Comparing substitutions in a minibinder against GldD

The target is the gliding motility lipoprotein GldD: MKYYFFILFLVLAISSCSTSEDYAPKPRGYFRIEFPKKSYQLFTNQTPYSFEYPKYAKMYLDSANGNQPNWYNLTFPQFNARLHISYYPINSKQEFDKLVEDSRKLAFKHTVKATGIDEGLIKIPENKVYGIFYTIEGNTASSSQFLLTDSTKHFLRASLYFNEKPKEDSIQPIIKFIKTDIDRMIKTLKWSNN

The starting minibinder is: MRLGEVQDELARARSPDEVLRRIARVLRDPGSERVLRSALSAYLSQSPPEVIEYFRRRFPPAARKDSKEAFTDAIVEEIARR

Folding the sequences together gives this model.
């Protein structure tokens, strides 16, 4: 009885430690990274979409490859990161199918240099927001890519880039922090007919 | 079918056999294959290993593929051929 009781306590303690990984101190990079307070504001600039984004970040019209209306960079200056947002009006079923296919090809193009890719479905029917979220791990140009669409008129693609990529163990707390902001953007995204 | 409709179709499946039947159902709509490839890839990525093993056993050409993208595409091609 005493040996089984002691073994049972050890098993419970080990299970508690496993289930308490939320209690465990964050990696060294976590304690050194100063994260801004979460506070959100509405982006609406005569675009065919609106969403909430953090007050510490900035939206800039994308001017790199000519005058692309409704294309933006959501910049995160503290992290040397940006979420590149491209927008495509859908004019046909064929055009929609190609946009979805191209997004998949773009995400999987990075698997040559990545250690893994994870895919998640996005479904918010009340806002007519459907999509796919790609999480790309390892040494790659972009760690997160996603598409959002109503399947009929609006198609939005976004990719998260780091200008100066931190070491892998330092980047994960930053990615998790930014992921909260991306989730807020997706949950609050609304299409407009302008 | 559109992306949301394909997502809903796949989500109703209760077994690996039913996933296969629902893929076939989507493919009966001639305009749905490209959207199906993308939706199915994400669905399989979130599926339990039992679903992946079922498709590996059922479709040997898909089991030989070395990427998630090629695996998904091979499944769709094999089902569309039947």
């Amino acid at each position: 009885m005493k040996y089984y009781f002691f073994i049972l306590f050890l098993v419970l303690a080990i299970s508690s430690c496993s289930t308490s990984e939320d209690y465990a101190p964050k990696p060294r990079g976590y304690f050194r990274i100063e994260f801004p307070k979460k506070s959100y504001q509405l982006f609406t600039n005569q675009t065919p979409y609106s969403f909430e984004y953090p007050k510490y970040a900035k939206m800039y019209l994308d001017s790199a490859n000519g005058n692309q209306p409704n294309w933006y960079n959501l910049t995160f200056p503290q992290f040397n990161a940006r979420l590149h947002i491209s927008y495509y009006p859908i004019n046909s079923k064929q055009e929609f199918d190609k946009l979805v296919e191209d997004s998949r090809k773009l995400a999987f193009k990075h698997t040559v240099k990545a250690t893994g890719i994870d895919e998640g479905l996005i479904k918010i029917p009340e806002n007519k927001v459907y999509g796919i979220f790609y999480t790309i791990e390892g040494n790659t140009a972009s760690s997160s890519q996603f598409l959002l669409t109503d399947s009929t008129k609006h198609f939005l693609r976004a990719s998260l880039y780091f200008n100066e990529k931190p070491k892998e163990d330092s980047i994960q707390p930053i990615i998790k922090f930014i992921k909260t902001d991306i989730d807020r953007m997706i949950k609050t995204l609304k299409w407009s007919n302008n | 079918m559109r992306l949301g409709e394909v997502q809903d179709e796949l989500a109703r499946a209760r077994s690996p056999d039913e996933v296969l039947r629902r893929i076939a159902r989507v493919l009966r709509d001639p305009g749905s294959e490209r959207v199906l490839r993308s939706a199915l890839s994400a669905y399989l990525s979130q599926s339990p290993p039992e679903v992946i093993e079922y498709f590996r056993r059922r479709f040997p050409p898909a089991a030989r593929k070395d990427s998630k993208e090629a695996f998904t595409d091979a499944i769709v091609e094999e089902i569309a051929r039947r």

All structures and outcomes here come from a computational model rather than measurement, and real binding may differ.

Which direction does binding move with Ala11→Glu, in the binder's first helix?

Prediction: Upward. Alanine makes no lasting contact with GldD, whereas glutamate forms a salt bridge with the target's Lys123. The binder's Asp8 already pairs with that lysine, so a second negative charge probably reinforces the attraction. This variant becomes the parent sequence, the design on which further substitutions are made.

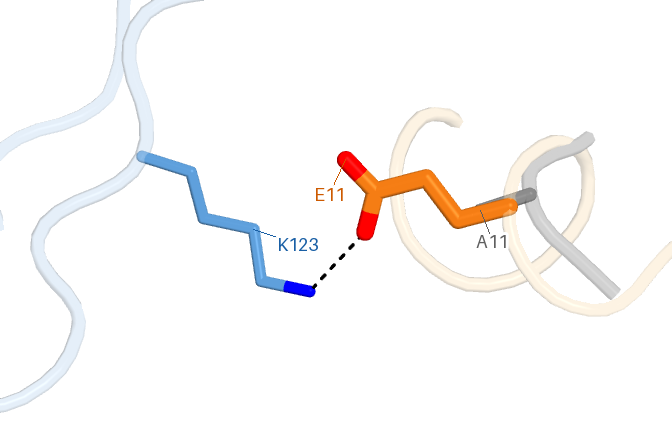
Ala11→Glu beside GldD's Lys123, with the old side chain in gray, the new one in orange and target residues in blue. In every panel, a dashed line is a polar contact in that particular model; the description keeps to bonds found in a majority of the models.

Before Thr72→Tyr goes on the order sheet, does it hurt binding?

Prediction: Yes, binding suffers. Threonine, in helix 6, grazes the target's Arg104, while tyrosine only brushes its Glu119. The binder's Glu69 also loses its backbone hydrogen bond to Arg104, suggesting that the ring disturbs its neighbors without finding a useful contact. Threonine stays.

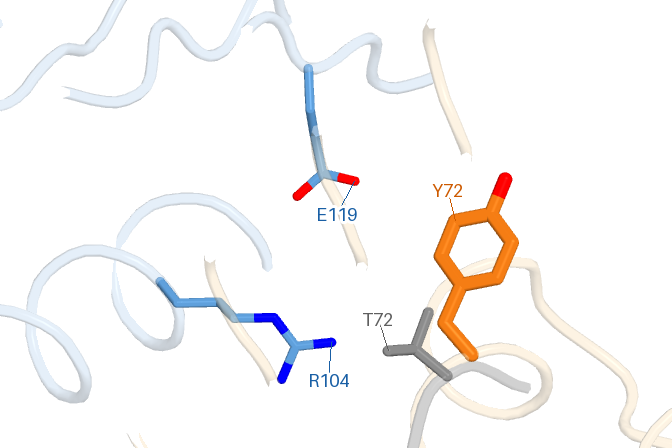
Thr72→Tyr with the target's Arg104 and Glu119.

Briefly, what do Ser38→Tyr and Lys68→Asp together do to binding?

Prediction: They impair it severely, and the model cannot place the binder reliably. In the parent sequence, Ser38 of helix 3 lightly touches GldD's Val100, Arg104 and Ile132. Lys68 of helix 6 hydrogen-bonds to the target's Ile117 backbone and pairs with its Asp118. Crowding by tyrosine and repulsion between the aspartates are both plausible, but this variant cannot separate them.

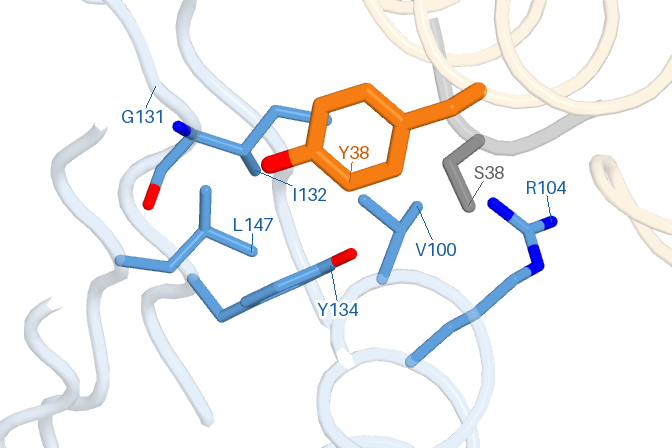
Ser38→Tyr among target residues including Val100, Arg104 and Ile132.

What does Tyr43→His do to the interaction with GldD?

Prediction: It loosens the interaction. This helix 3 tyrosine makes glancing contact with the target's Leu121, and histidine keeps no steady contact at all. Nearby, the binder's Ser45 loses its hydrogen bond to the backbone of GldD's Glu119. The larger ring may help position the helix, and it is retained.

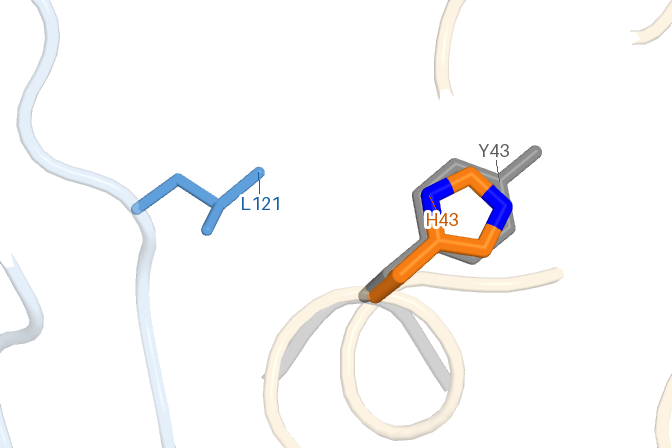
Tyr43→His with the target's Leu121.

Is it true that Arg34→Met would impair recognition of the target?

Prediction: True, recognition would be badly impaired. Arg34, in helix 3, rests against GldD's Asp97 and forms a salt bridge with its Glu101. Methionine is long but uncharged, and the variant has no convincing bound arrangement. This acidic stretch of target helix appears to need a positive partner.

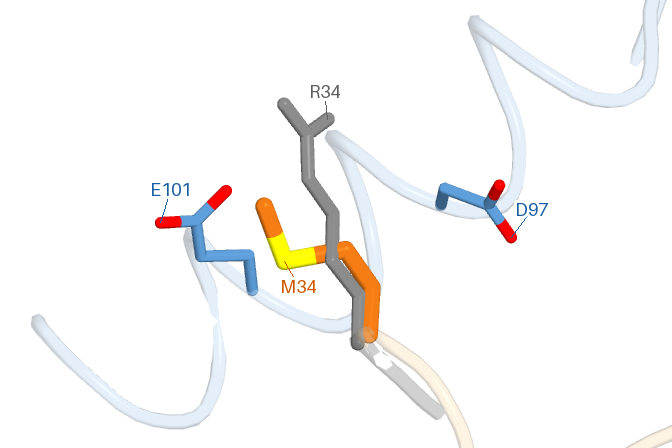
Arg34→Met with the target's Asp97 and Glu101.

Which way does binding go with Ser41→Asn?

Prediction: Sharply downward. Serine hydrogen-bonds from helix 3 to Glu119 on a target strand. Asparagine can make hydrogen bonds too, yet it leaves the binder's placement uncertain. Its longer side chain may not fit the spacing that suits a small hydroxyl.

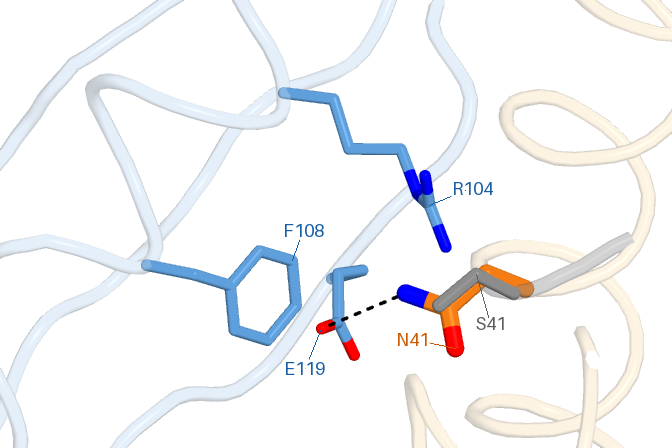
Ser41→Asn with the target's Arg104, Phe108 and Glu119.

Would ordering the design with Arg2→Thr cost any binding?

Prediction: No, it helps a great deal. Arginine, in the binder's opening loop, lies against GldD's Lys93, Ser151 and Thr152 and hydrogen-bonds to the Ser151 backbone. Threonine keeps only the packing against Ser151, so the contacts alone do not explain the gain. Removing a positive charge beside Lys93 may relieve repulsion. Thr2 joins Glu11 in the parent sequence.

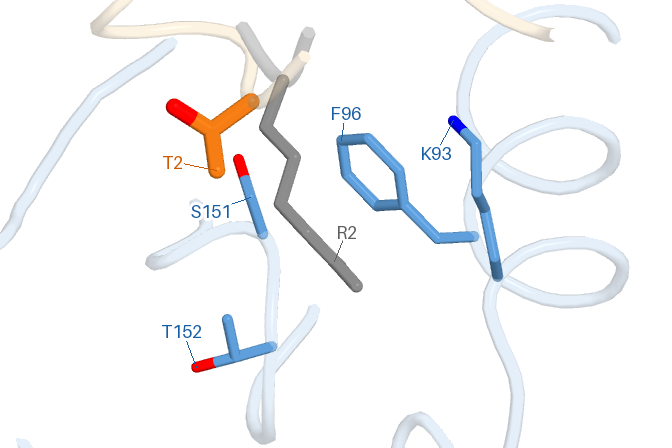
Arg2→Thr with the target's Lys93, Phe96, Ser151 and Thr152.

In short, how does Arg37→Asp affect binding?

Prediction: It impairs it greatly. Arg37, in helix 3, only skims the target's Arg104, but with aspartate the model finds no dependable complex. Simple charge pairing would favor an acid near Arg104, so that contact does not explain the result. Aspartate's poor tendency to form helices could contribute.

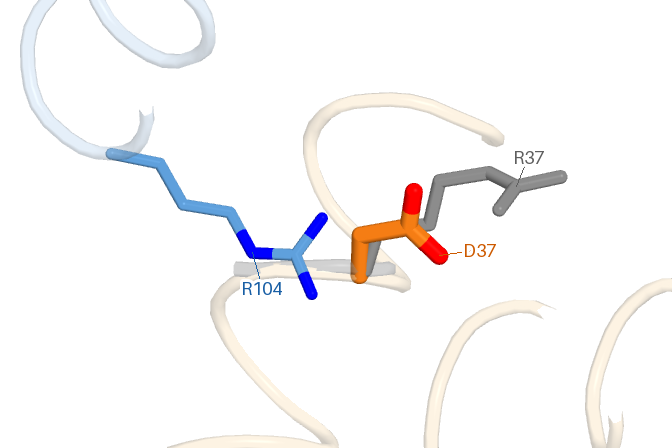
Arg37→Asp laid onto the parent sequence's pose, with the target's Arg104.

What happens to the interaction when Arg37→Val is combined with Ser38→Phe?

Prediction: It loosens considerably. Both positions go from light contact to real packing: valine against GldD's Arg104, and phenylalanine against its Val100, Arg104, Ile132 and Leu147. However, the binder's Gln7 and Ser45 lose hydrogen bonds to the target backbone at Ile122 and Glu119, respectively. The new packing may shift the binder out of register, though neither substitution can be blamed individually. Both are dropped.

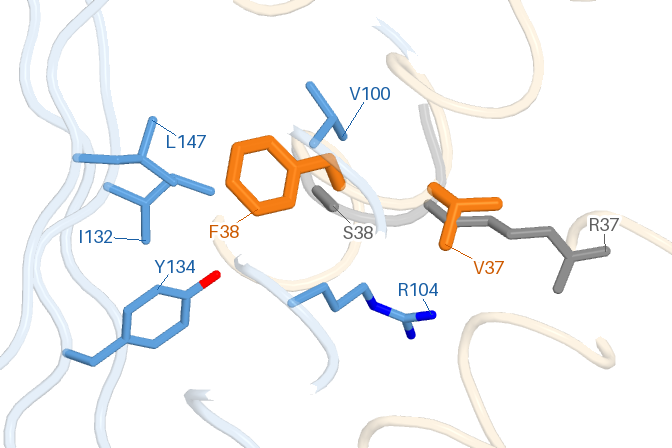
Arg37→Val and Ser38→Phe with target residues including Val100, Arg104, Ile132 and Leu147.

Gly4→Ile would impair recognition of GldD. True?

Prediction: True, recognition would suffer. Glycine, in helix 1, has only marginal contact with the target's Tyr130 and Ser151, while isoleucine presses against its Lys123 and Tyr130. The binder's neighboring Leu3 then trades GldD's Tyr130 and Gly131 for Phe96 and Val100, and loses its backbone hydrogen bond to Ser151. The added bulk seems to displace the start of the helix, so glycine stays.

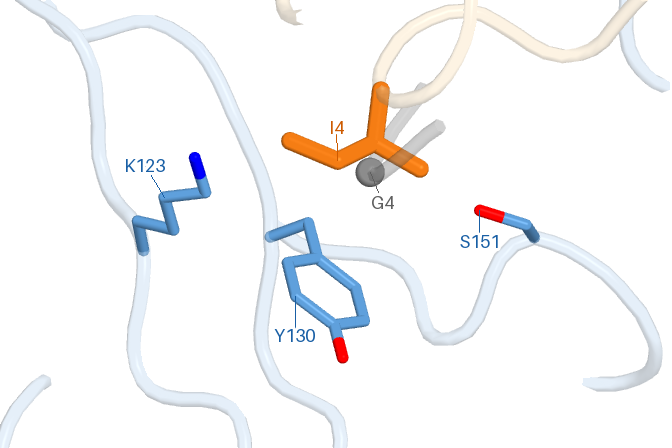
Gly4→Ile with the target's Lys123, Tyr130 and Ser151.

In which direction does Asp73→Gln move binding?

Prediction: Steeply downward. Aspartate links helix 6 to the target's Arg104 through a salt bridge, whereas neutral glutamine holds no steady contact. The backbone hydrogen bond from the binder's Glu69 to Arg104 also disappears, as do Ser45's contacts with GldD's Glu119. The charge pair probably steadies this whole side of the interface.

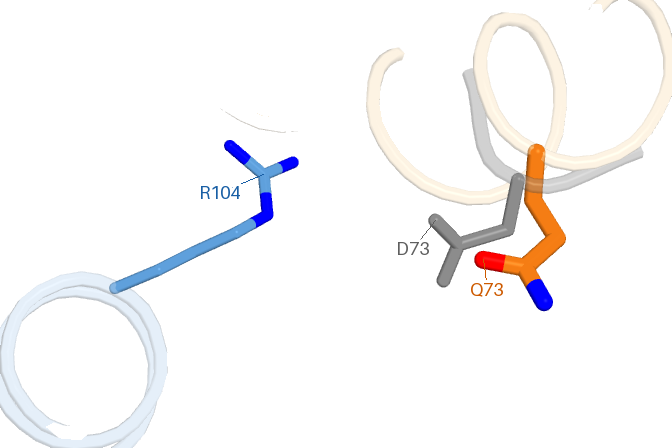
Asp73→Gln with the target's Arg104.

Before Ala42→Leu is ordered, does it hurt binding?

Prediction: Yes, binding suffers badly. Alanine, in helix 3, sits against Glu119 and Leu121 on the target strand. Leucine reaches GldD's Gly120 as well, but the binder's Leu3 and Gln7 lose their hydrogen bonds to the target's Ser151 and Ile122. A methyl group likely permits a close approach that leucine obstructs.

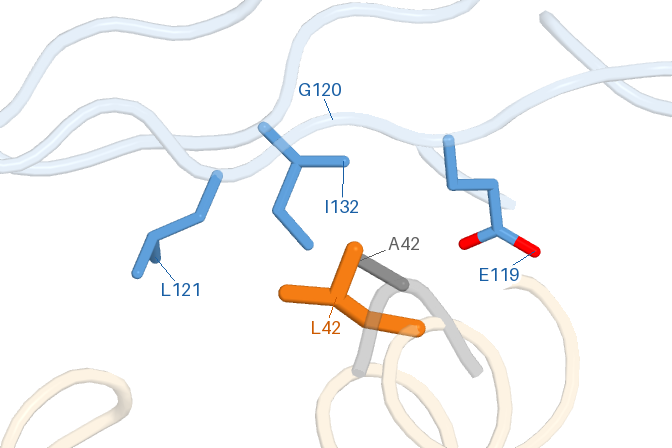
Ala42→Leu with the target's Glu119, Gly120, Leu121 and Ile132.

Briefly, what does Ser38→Tyr alone do to binding?

Prediction: It impairs it severely. Serine's light contacts with GldD's Val100, Arg104 and Ile132 give way to a complex the model cannot settle on. The binder's Lys68 is intact this time, so tyrosine is enough to do the damage. All the variants with an aromatic ring here fare poorly, which suggests there is too little room.

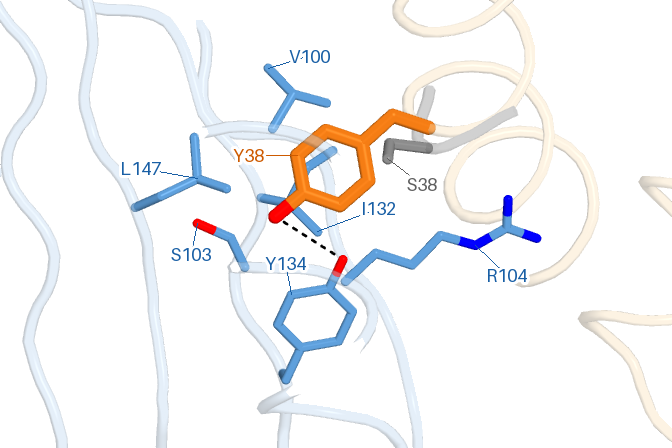
Ser38→Tyr with target residues including Val100, Ser103, Arg104 and Ile132.

What does Ala42→His do to the interaction?

Prediction: It loosens it drastically. Alanine fits against the target's Glu119 and Leu121, while histidine yields no trustworthy binding geometry. Since a polar ring and a hydrophobic leucine both do poorly, size is the likeliest shared problem.

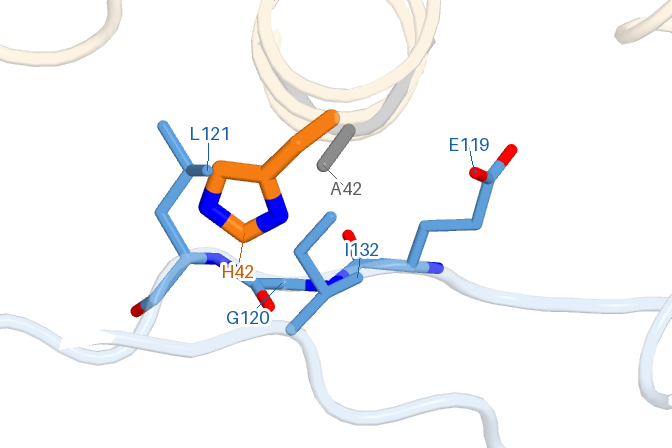
Ala42→His laid onto the parent sequence's pose, with the target's Glu119, Gly120, Leu121 and Ile132.

Is it true that Gln7→Glu would impair recognition?

Prediction: True, and by a wide margin. Glutamine, in helix 1, lies against GldD's Leu121 and hydrogen-bonds to the backbone of its Ile122 and Gly131. With glutamate, the binder's position becomes unreliable. The shapes are similar, but a carboxylate cannot donate hydrogen bonds, and burying its charge near backbone carbonyls is probably costly.

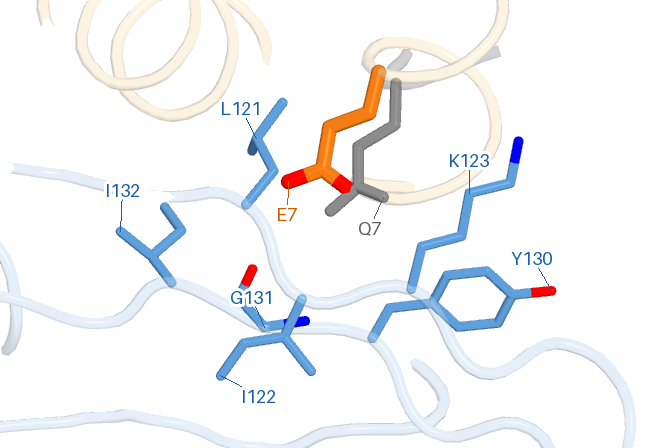
Gln7→Glu laid onto the parent sequence's pose, with target residues including Leu121, Ile122 and Gly131.

Which way does binding move with Pro61→Glu and Thr72→Val together?

Prediction: Upward. Position 61, in helix 5, has no steady target contact before or after, and valine grazes GldD's Arg104 much as threonine does. The binder's Lys68 gains packing against the target's Phe108. The benefit may be indirect, through how helices 5 and 6 sit, and cannot be assigned to either substitution. Both enter the parent sequence.

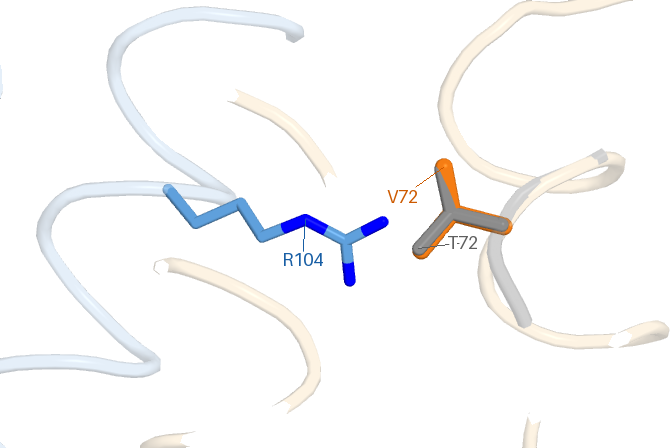
Thr72→Val with the target's Arg104.

If Glu69→Asp goes on the order sheet, does binding suffer?

Prediction: No, it is essentially neutral. Either residue lies against the target's Phe108 and uses its own backbone to hydrogen-bond to GldD's Arg104. That bond does not depend on side-chain reach, which may be why the shorter acid serves equally well. The parent sequence keeps glutamate.

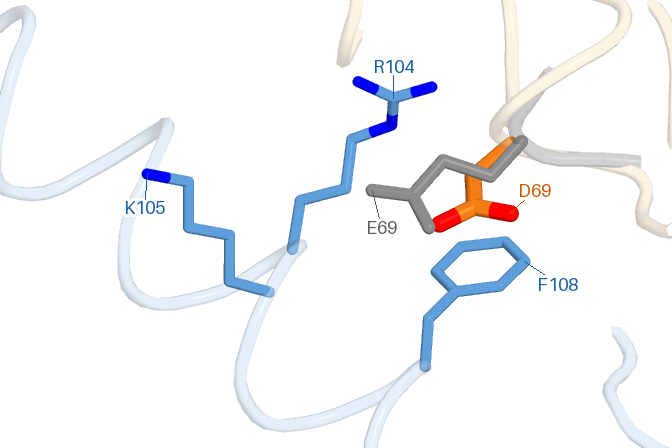
Glu69→Asp with the target's Arg104, Lys105 and Phe108.

In brief, what effect does Gln7→Ala have on binding?

Prediction: Hardly any. Alanine keeps the packing against GldD's Leu121 and gives up the hydrogen bond to its Ile122 backbone, while the binder's Glu11 gains packing against the target's Lys123. The hydrogen bond therefore looks dispensable, pointing to charge as glutamate's problem at this position. Glutamine is retained.

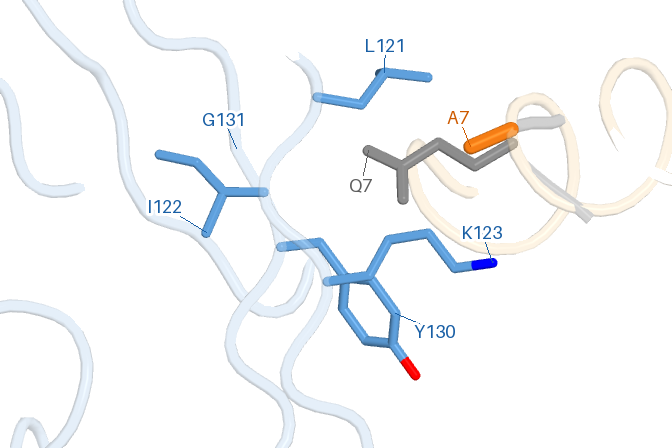
Gln7→Ala with target residues including Leu121, Ile122 and Lys123.

The best design in the series carries Arg2→Thr, Ala11→Glu, Pro61→Glu and Thr72→Val. It has a confidently modelled interface and is predicted to bind far better than the starting design.

Its sequence is: MTLGEVQDELERARSPDEVLRRIARVLRDPGSERVLRSALSAYLSQSPPEVIEYFRRRFPEAARKDSKEAFVDAIVEEIARR

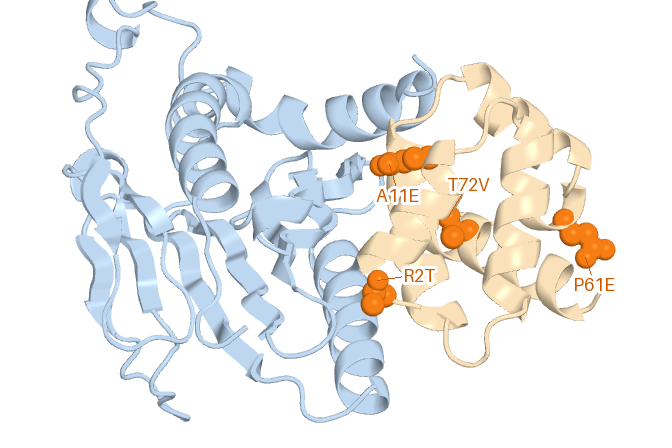
The whole final complex, with GldD in pale blue, the binder in pale orange and the side chains that differ from the start as orange spheres.

For GldD, the predictions favor a binder that matches charges locally: acids at positions 8 and 11 for the target's Lys123, arginine at 34 for its Asp97 and Glu101, and aspartate at 73 for its Arg104. At position 2, they prefer threonine to arginine. Around these sites, the binder's Leu3 and Val35 supply hydrophobic packing, Ser41 and Ser45 hydrogen-bond to GldD's Glu119, and Lys68 and Glu69 rest against its Phe108.

The predictions also favor keeping the binder's Gly4, Ser38, Ser41 and Ala42 small, since variants with larger residues there do worse even when they add packing. Arg37 and Tyr43 are worth keeping despite their faint contacts. Position 69 accepts either acid, and position 7 accepts glutamine or alanine. The changes to avoid are a negative charge at 7, tyrosine at 72, loss of the charges at 34 and 73, and extra bulk where helix 3 lies close to the target.